Designing a small helical binder for an acylphosphatase

The surface this binder covers is made of two loops, one side of a helix and a spot on a neighbouring strand. It offers glycine backbone, valine and phenylalanine side chains, and several positively charged arginines. It belongs to our target, an acylphosphatase from Methanosarcinaceae.

Target sequence: MTTEETVRAKIFVSGRVQGVGFRRFAKNAAERFGVDCNPINLRDGRVFVLAEGRQESLELLINELRKGPTFAHVEYVDVTFEKALGNVYELS

The minibinder has 73 residues and meets this surface mainly through its second and fourth helices.

Starting binder sequence: SWLARELKKAEGPEGQRKLILKMFAEMEKQGLTAERLRELEERVRADAGLTEDQRDFFLDQVEYHLNRVLAAQ

Co-folded model of the target and the binder:
């Protein structure tokens, strides 16, 4: 367990995931795990979640996103880890 | 609340999803406006009888319809 390093997760969620409360679900889950998070509906129908926090907390968030809220149907979750930028509203 | 009670009559999550979508479709037939959508948003945010997922779904549907109504002006 590392407590001194913040990382960034770039998360793409595919399925029936827009219009079903997914973005609010992601923010609520991130708050519970102490992770900063910016969920964005993409024009191609996916939800993009940009998240920063401790590795263990990001993994908890990602596991929640794989489940999704009650009315979603998550088919795929694609995750890439990179260095944190310190602001989840800064895409690059 | 009346909304929470109606949702409990549905058969599971898929039934609840269809009922919520049907409620929005019915409102469209009756003349859905930005004002009515904002009123619904306030009621949904205050409704303690809804689960978190039900509330979040309603709010996403409000946002979707609000964007469509405003873009049509």
């Amino acid at each position: 367990m590392t407590t001194e390093e913040t990382v960034r997760a770039k998360i793409f969620v595919s399925g029936r995931v827009q219009g079903v409360g997914f973005r609010r679900f992601a923010k609520n889950a991130a708050e519970r795990f102490g992770v900063d998070c910016n969920p964005i509906n993409l024009r191609d129908g996916r939800v993009f979640v940009l998240a920063e926090g401790r590795q263990e907390s990001l993994e908890l968030l990602i596991n929640e996103l794989r489940k999704g809220p009650t009315f979603a149907h998550v088919e795929y979750v694609d995750v890439t880890f990179e260095k944190a930028l310190g602001n989840v509203y800064e895409l690059s | 609340s009346w909304l929470a009670r109606e949702l409990k009559k549905a058969e599971g999550p898929e039934g609840q999803r269809k009922l919520i979508l049907k409620m929005f479709a019915e409102m469209e037939k009756q003349g859905l406006t930005a004002e009515r959508l904002r009123e619904l948003e306030e009621r949904v945010r205050a409704d303690a009888g809804l689960t978190e997922d039900q509330r979040d779904f309603f709010l996403d549907q409000v946002e979707y319809h609000l964007n469509r109504v405003l873009a049509a002006q």

All structures and binding outcomes here are computed, and none has been tested by experiment. Each step mutates the best design so far, and residues belong to the binder unless assigned to the target.

Step 1. What does Glu42Ala + Phe57Met do? Glu42, in helix 3, makes no lasting contact with the target, while Phe57, in helix 4, rests against target Gly19, Val20 and Phe71.

Prediction: The pair is expected to enhance affinity, and both mutations are carried forward. Met57 keeps target Val20 and Phe71 but leaves Gly19, and binder Ile20 now reaches the same Phe71. Flexible methionine may let the helices settle around that ring, although neither mutation is tested alone.

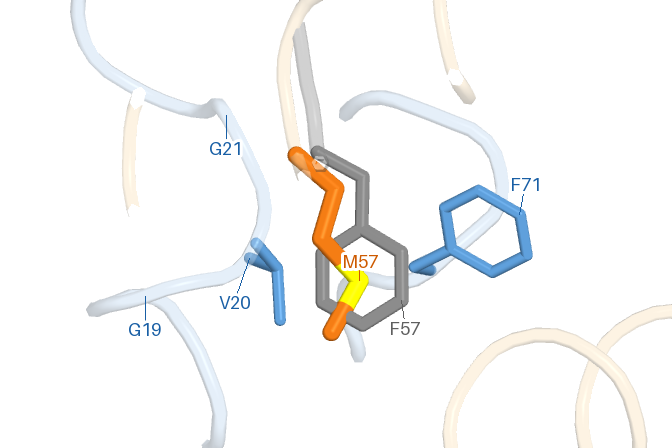
Phe57Met, with the old side chain in gray, the new one in orange, and target Gly19, Val20, Gly21 and Phe71 in blue. These views use one predicted model apiece and draw its polar contacts as dashes; the text counts only contacts that most of the models share.

Step 2. How does Asp60Asn fare? Asp60, in helix 4, lies against target Gly19 and Gly21, hydrogen-bonds to the backbone of target Val20 and Gly21, and forms a salt bridge with target Arg23.

Prediction: Modelled affinity falls sharply, so Asp60 stays. The variant cannot be placed reliably on the target. Since asparagine is nearly the same size, the likely loss is the carboxylate, which suits both backbone NH groups and arginine.

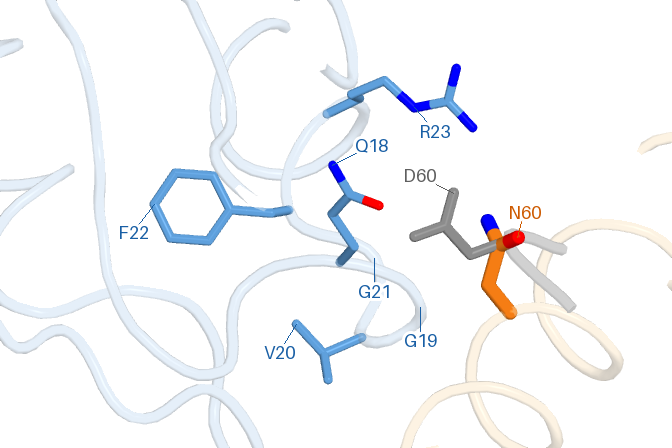
Asp60Asn beside the target stretch from Gln18 to Arg23.

Step 3. What follows from Pro13Tyr? Pro13, in helix 2, sits against target Thr70.

Prediction: This variant is predicted to bind far worse and is dropped. No dependable bound arrangement emerges, but a bulky aromatic side chain may not fit where compact proline does.

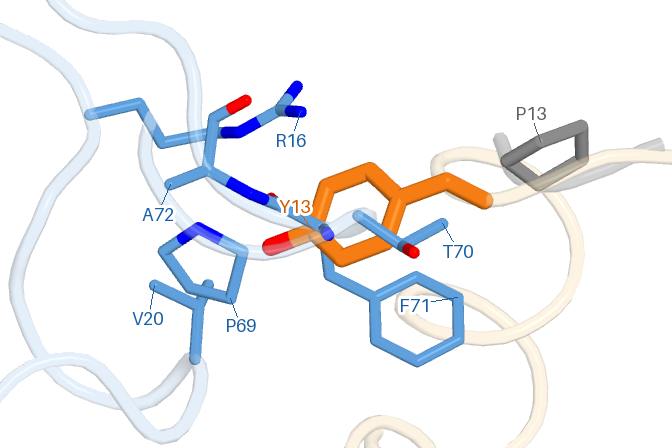
Pro13Tyr laid onto the earlier design's pose, near target Pro69, Thr70 and Phe71.

Step 4. Gln61, in helix 4, hydrogen-bonds to the backbone of target Gly19. What happens with Gln61Glu?

Prediction: The predicted effect is strongly negative, leaving the binder's placement uncertain, and Gln61 is kept. Glutamine can donate a hydrogen bond to a backbone carbonyl and glutamate cannot, which may explain the difference.

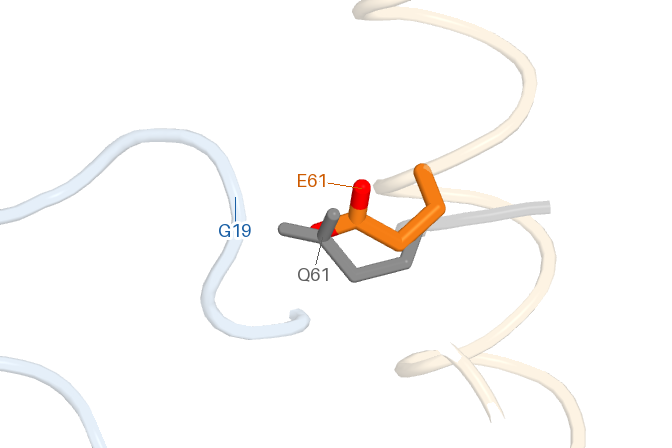
Gln61Glu next to target Gly19.

Step 5. Arg17, in helix 2, leans on target Arg16 and Phe71, bringing two positive charges close together. What is the effect of Arg17Met?

Prediction: The mutation is expected to reduce affinity greatly and is not kept. With no trustworthy complex to inspect, the reason is unclear, but arginine's reach and flat end group may be worth more than the repulsion costs.

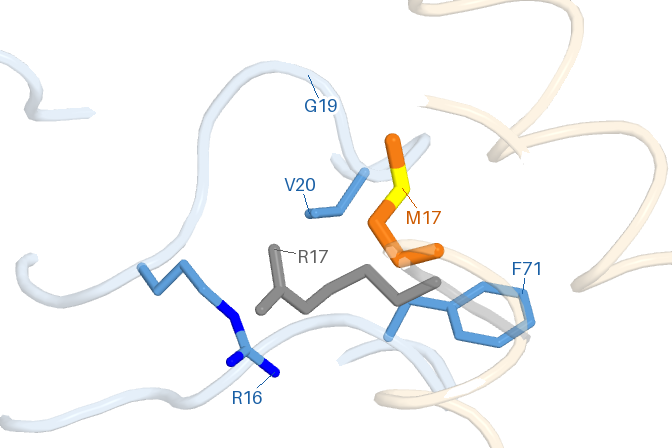
Arg17Met overlaid on the earlier design's pose, with target Arg16, Val20 and Phe71.

Step 6. What about Asp53Gly? Asp53, in helix 4, nestles against target Pro69 and Thr70 and hydrogen-bonds to that threonine's side chain and backbone.

Prediction: Computed affinity falls a long way, and Asp53 remains. Gly53 only grazes target Phe71. Losing the side chain probably removes a polar anchor, and glycine may also loosen the helix.

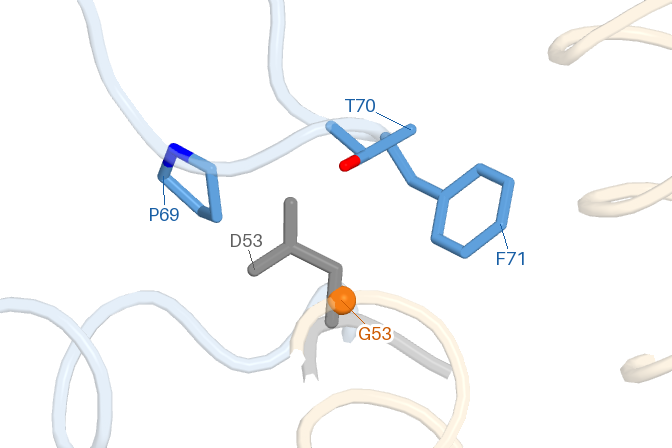
Asp53Gly facing target Pro69, Thr70 and Phe71.

Step 7. Asp56, in helix 4, touches target Gly21 and Arg24. How does Asp56Asn compare?

Prediction: The predicted effect is positive, and Asn56 joins the best design so far. It touches the same target residues, so the contacts do not explain the gain. Asp56 has no salt bridge to lose, and a neutral amide may sit more comfortably among the binder's acidic Glu52, Asp53 and Asp60.

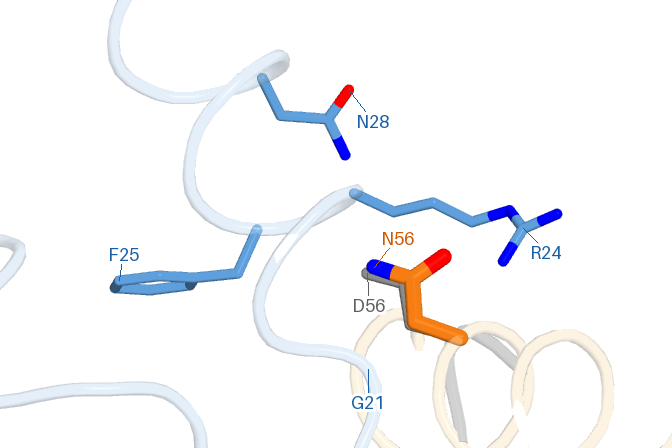
Asp56Asn with target Gly21, Arg24, Phe25 and Asn28.

Step 8. What does Arg43Gln + Arg45Lys do in helix 3? Arg43 has no regular partner on the target, while Arg45 lies near the similarly charged target Arg24.

Prediction: Expected affinity is about the same, and the pair is not adopted. Neither new residue keeps in contact with the target. The close approach of like charges disappears, which suggests that it costs little.

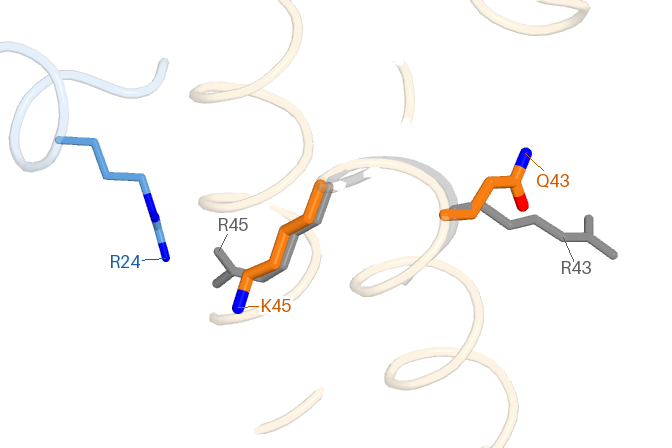
Arg43Gln + Arg45Lys, shown with target Arg24.

Step 9. Glu35, in helix 3, and Gly49, in a loop, are both outside the interface. What comes of Glu35Asp + Gly49Asp?

Prediction: The predicted effect is neutral, so the design stays as it is. Neither aspartate engages the target, and the added negative charge presumably lies too far from its arginines to help.

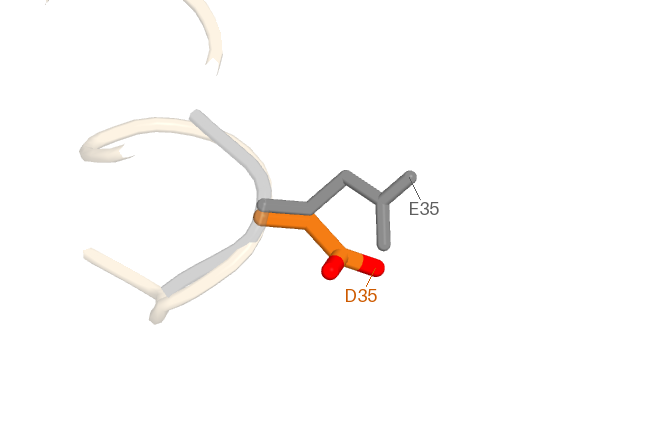
Glu35Asp, with no target residue close enough to draw.

Step 10. How does Leu19Ala + Glu35Asp turn out? Leu19, in helix 2, lacks a stable target contact, as does Glu35.

Prediction: The variant is predicted to bind about equally well and is set aside. Both positions remain off the interface, and the binder appears to tolerate the shorter side chains.

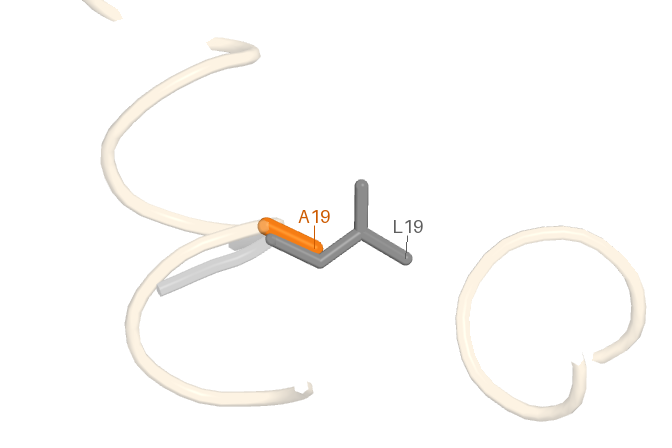
Leu19Ala, with no target residue in range.

Step 11. Lys29, in helix 2, does not hold on to the target. What does Lys29Arg bring?

Prediction: Modelled affinity holds level, and Lys29 is retained. Arginine preserves the charge and finds no target partner either, which probably accounts for the result.

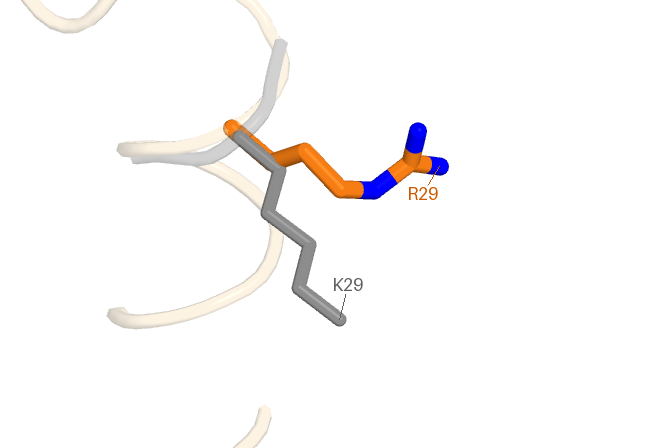
Lys29Arg, without any nearby target residue.

Step 12. What does Arg45Lys do by itself, given that Arg45 sits close to the positive charge of target Arg24?

Prediction: No real change in affinity is expected, and Arg45 stays. Lys45 has no persistent target contact. As in step 8, this meeting of like charges seems unimportant.

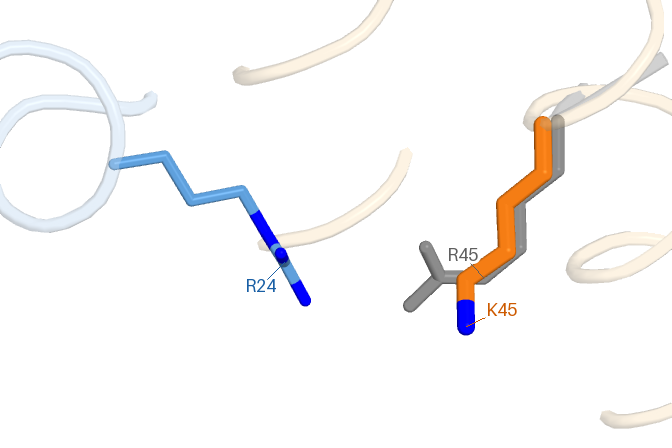
Arg45Lys and target Arg24.

Step 13. Arg17 lies against target Arg16 and Phe71. What happens with the short, branched side chain of Arg17Val?

Prediction: A large fall in affinity is predicted, with no reliable placement of the binder, so Arg17 is kept. Both methionine and valine fare poorly here, suggesting that a hydrophobic side chain alone cannot replace arginine's length and polar tip.

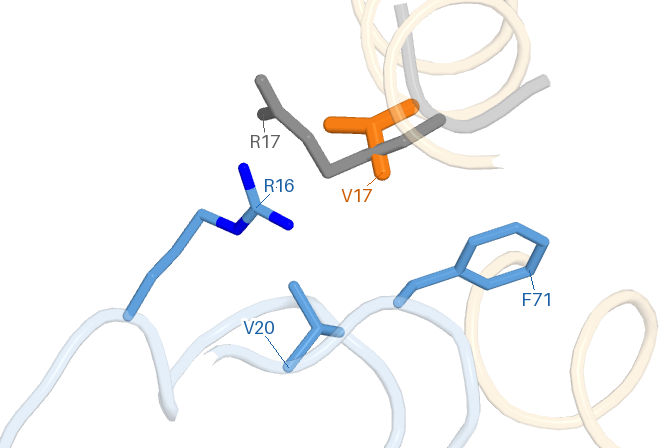
Arg17Val near target Arg16, Val20 and Phe71.

Step 14. What is the outcome of Leu32Val + Arg43Gln? Neither Leu32, in a loop, nor Arg43, in helix 3, consistently touches the target.

Prediction: Predicted binding is essentially unchanged, and the pair is left behind. The replacements also stay clear of the target, the likely reason they matter so little.

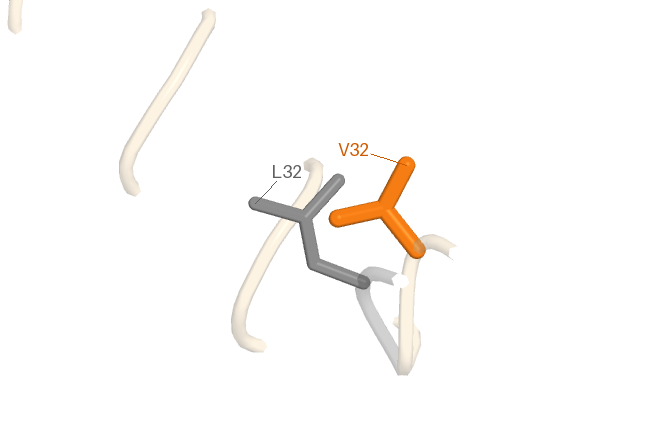
Leu32Val, with no target residue near enough to appear.

Step 15. How does Gly49Asp behave alone, at a loop position with no lasting target contact?

Prediction: The computed effect is negligible, and Gly49 remains. Asp49 picks up no partner on the target, and the loop seems to accept either residue.

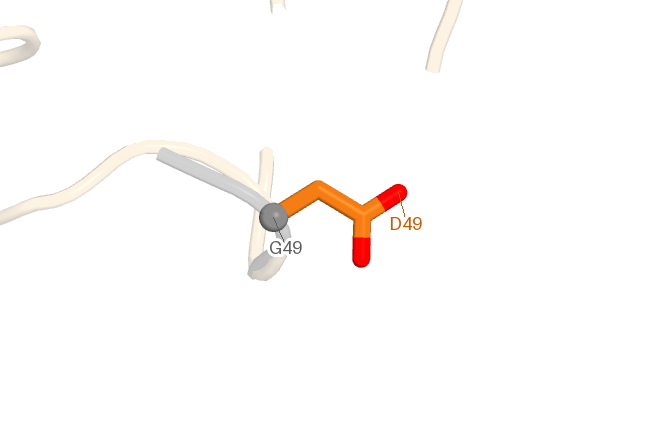
Gly49Asp, with no target residue in view.

Step 16. Glu63, in helix 4, forms a salt bridge with target Arg23. What does Glu63Gln do?

Prediction: It is expected to reduce affinity substantially and is rejected. Gln63 loses touch with the target, although binder Asp60 gains a hydrogen bond to the backbone of target Gly19. That bond apparently cannot make up for the missing charge pair.

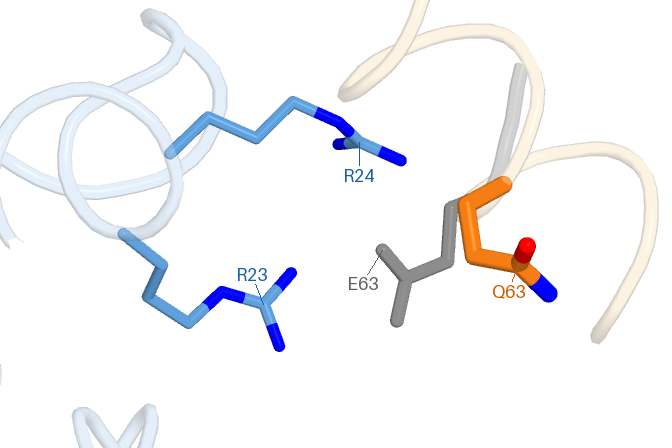
Glu63Gln with target Arg23 and Arg24.

Step 17. Tyr64, also in helix 4, makes no sustained contact with the target. What follows from Tyr64Ile?

Prediction: Modelled affinity hardly moves, so Tyr64 stays. Ile64 brushes target Gly19, and binder Asp60 again gains a hydrogen bond to that glycine's backbone. These additions seem to count for little.

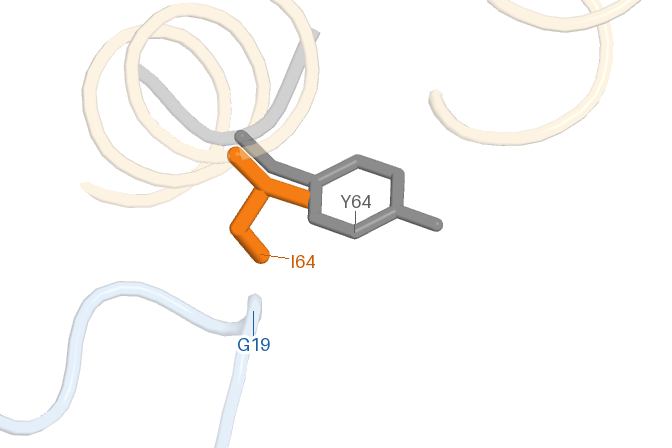
Tyr64Ile beside target Gly19.

Step 18. How does Ile20Trp + Gln61Leu fare? Ile20, in helix 2, rests on target Phe71, and Gln61 hydrogen-bonds to the backbone of target Gly19.

Prediction: The variant is predicted to bind much worse and is discarded. Trp20 makes no stable target contact, and Leu61 only skims target Gly19. Target Phe71 loses binder Arg17 and meets binder Pro13 and Asp53 instead. Tryptophan may disturb the fit around the ring, and leucine, like glutamate, has no side-chain hydrogen-bond donor, but the two effects cannot be separated.

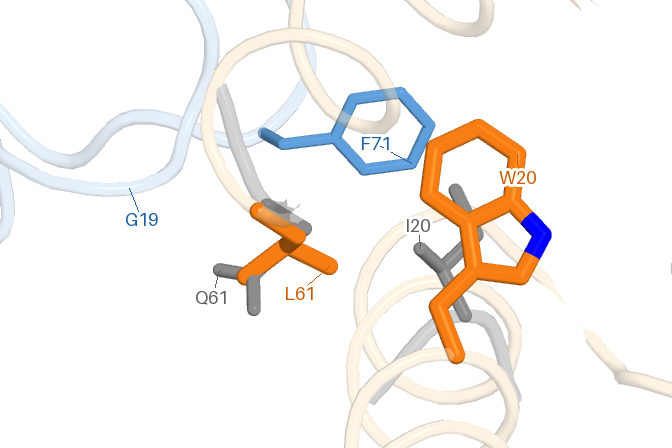
Ile20Trp + Gln61Leu with target Gly19 and Phe71.

The best design overall carries Glu42Ala + Asp56Asn + Phe57Met. It is predicted to bind far better than the starting design, and its interface is modelled with confidence.

Final binder sequence: SWLARELKKAEGPEGQRKLILKMFAEMEKQGLTAERLRELEARVRADAGLTEDQRNMFLDQVEYHLNRVLAAQ

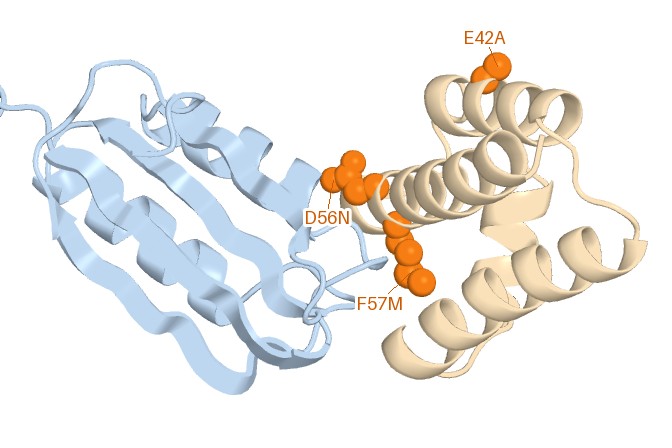
The final complex, with the target in pale blue, the binder in pale orange and the side chains that differ from the start as orange spheres.

For this target, the predictions favor precise polar contacts from helix 4. Binder Asp60 and Glu63 supply negative charges for target Arg23. Binder Asp60 and the amide of Gln61 hydrogen-bond to the backbone of the target's Gly19 to Gly21 loop, while binder Asp53 holds target Thr70. Acid is not preferred everywhere, since neutral asparagine does better at position 56, even beside target Arg24.

They also favor surrounding target Phe71 with binder Gln16, Arg17, Ile20, Gln54 and Met57, with compact Pro13 against target Thr70. The support for flexible Met57 and medium-sized Ile20 comes only from paired mutations. The changes to avoid, by these predictions, are neutralizing position 60 or 63, removing the hydrogen-bonding groups at 53 or 61, putting a bulky ring at 13 and swapping Arg17 for a hydrophobic residue. Mutations confined to positions outside the interface are expected to make little difference.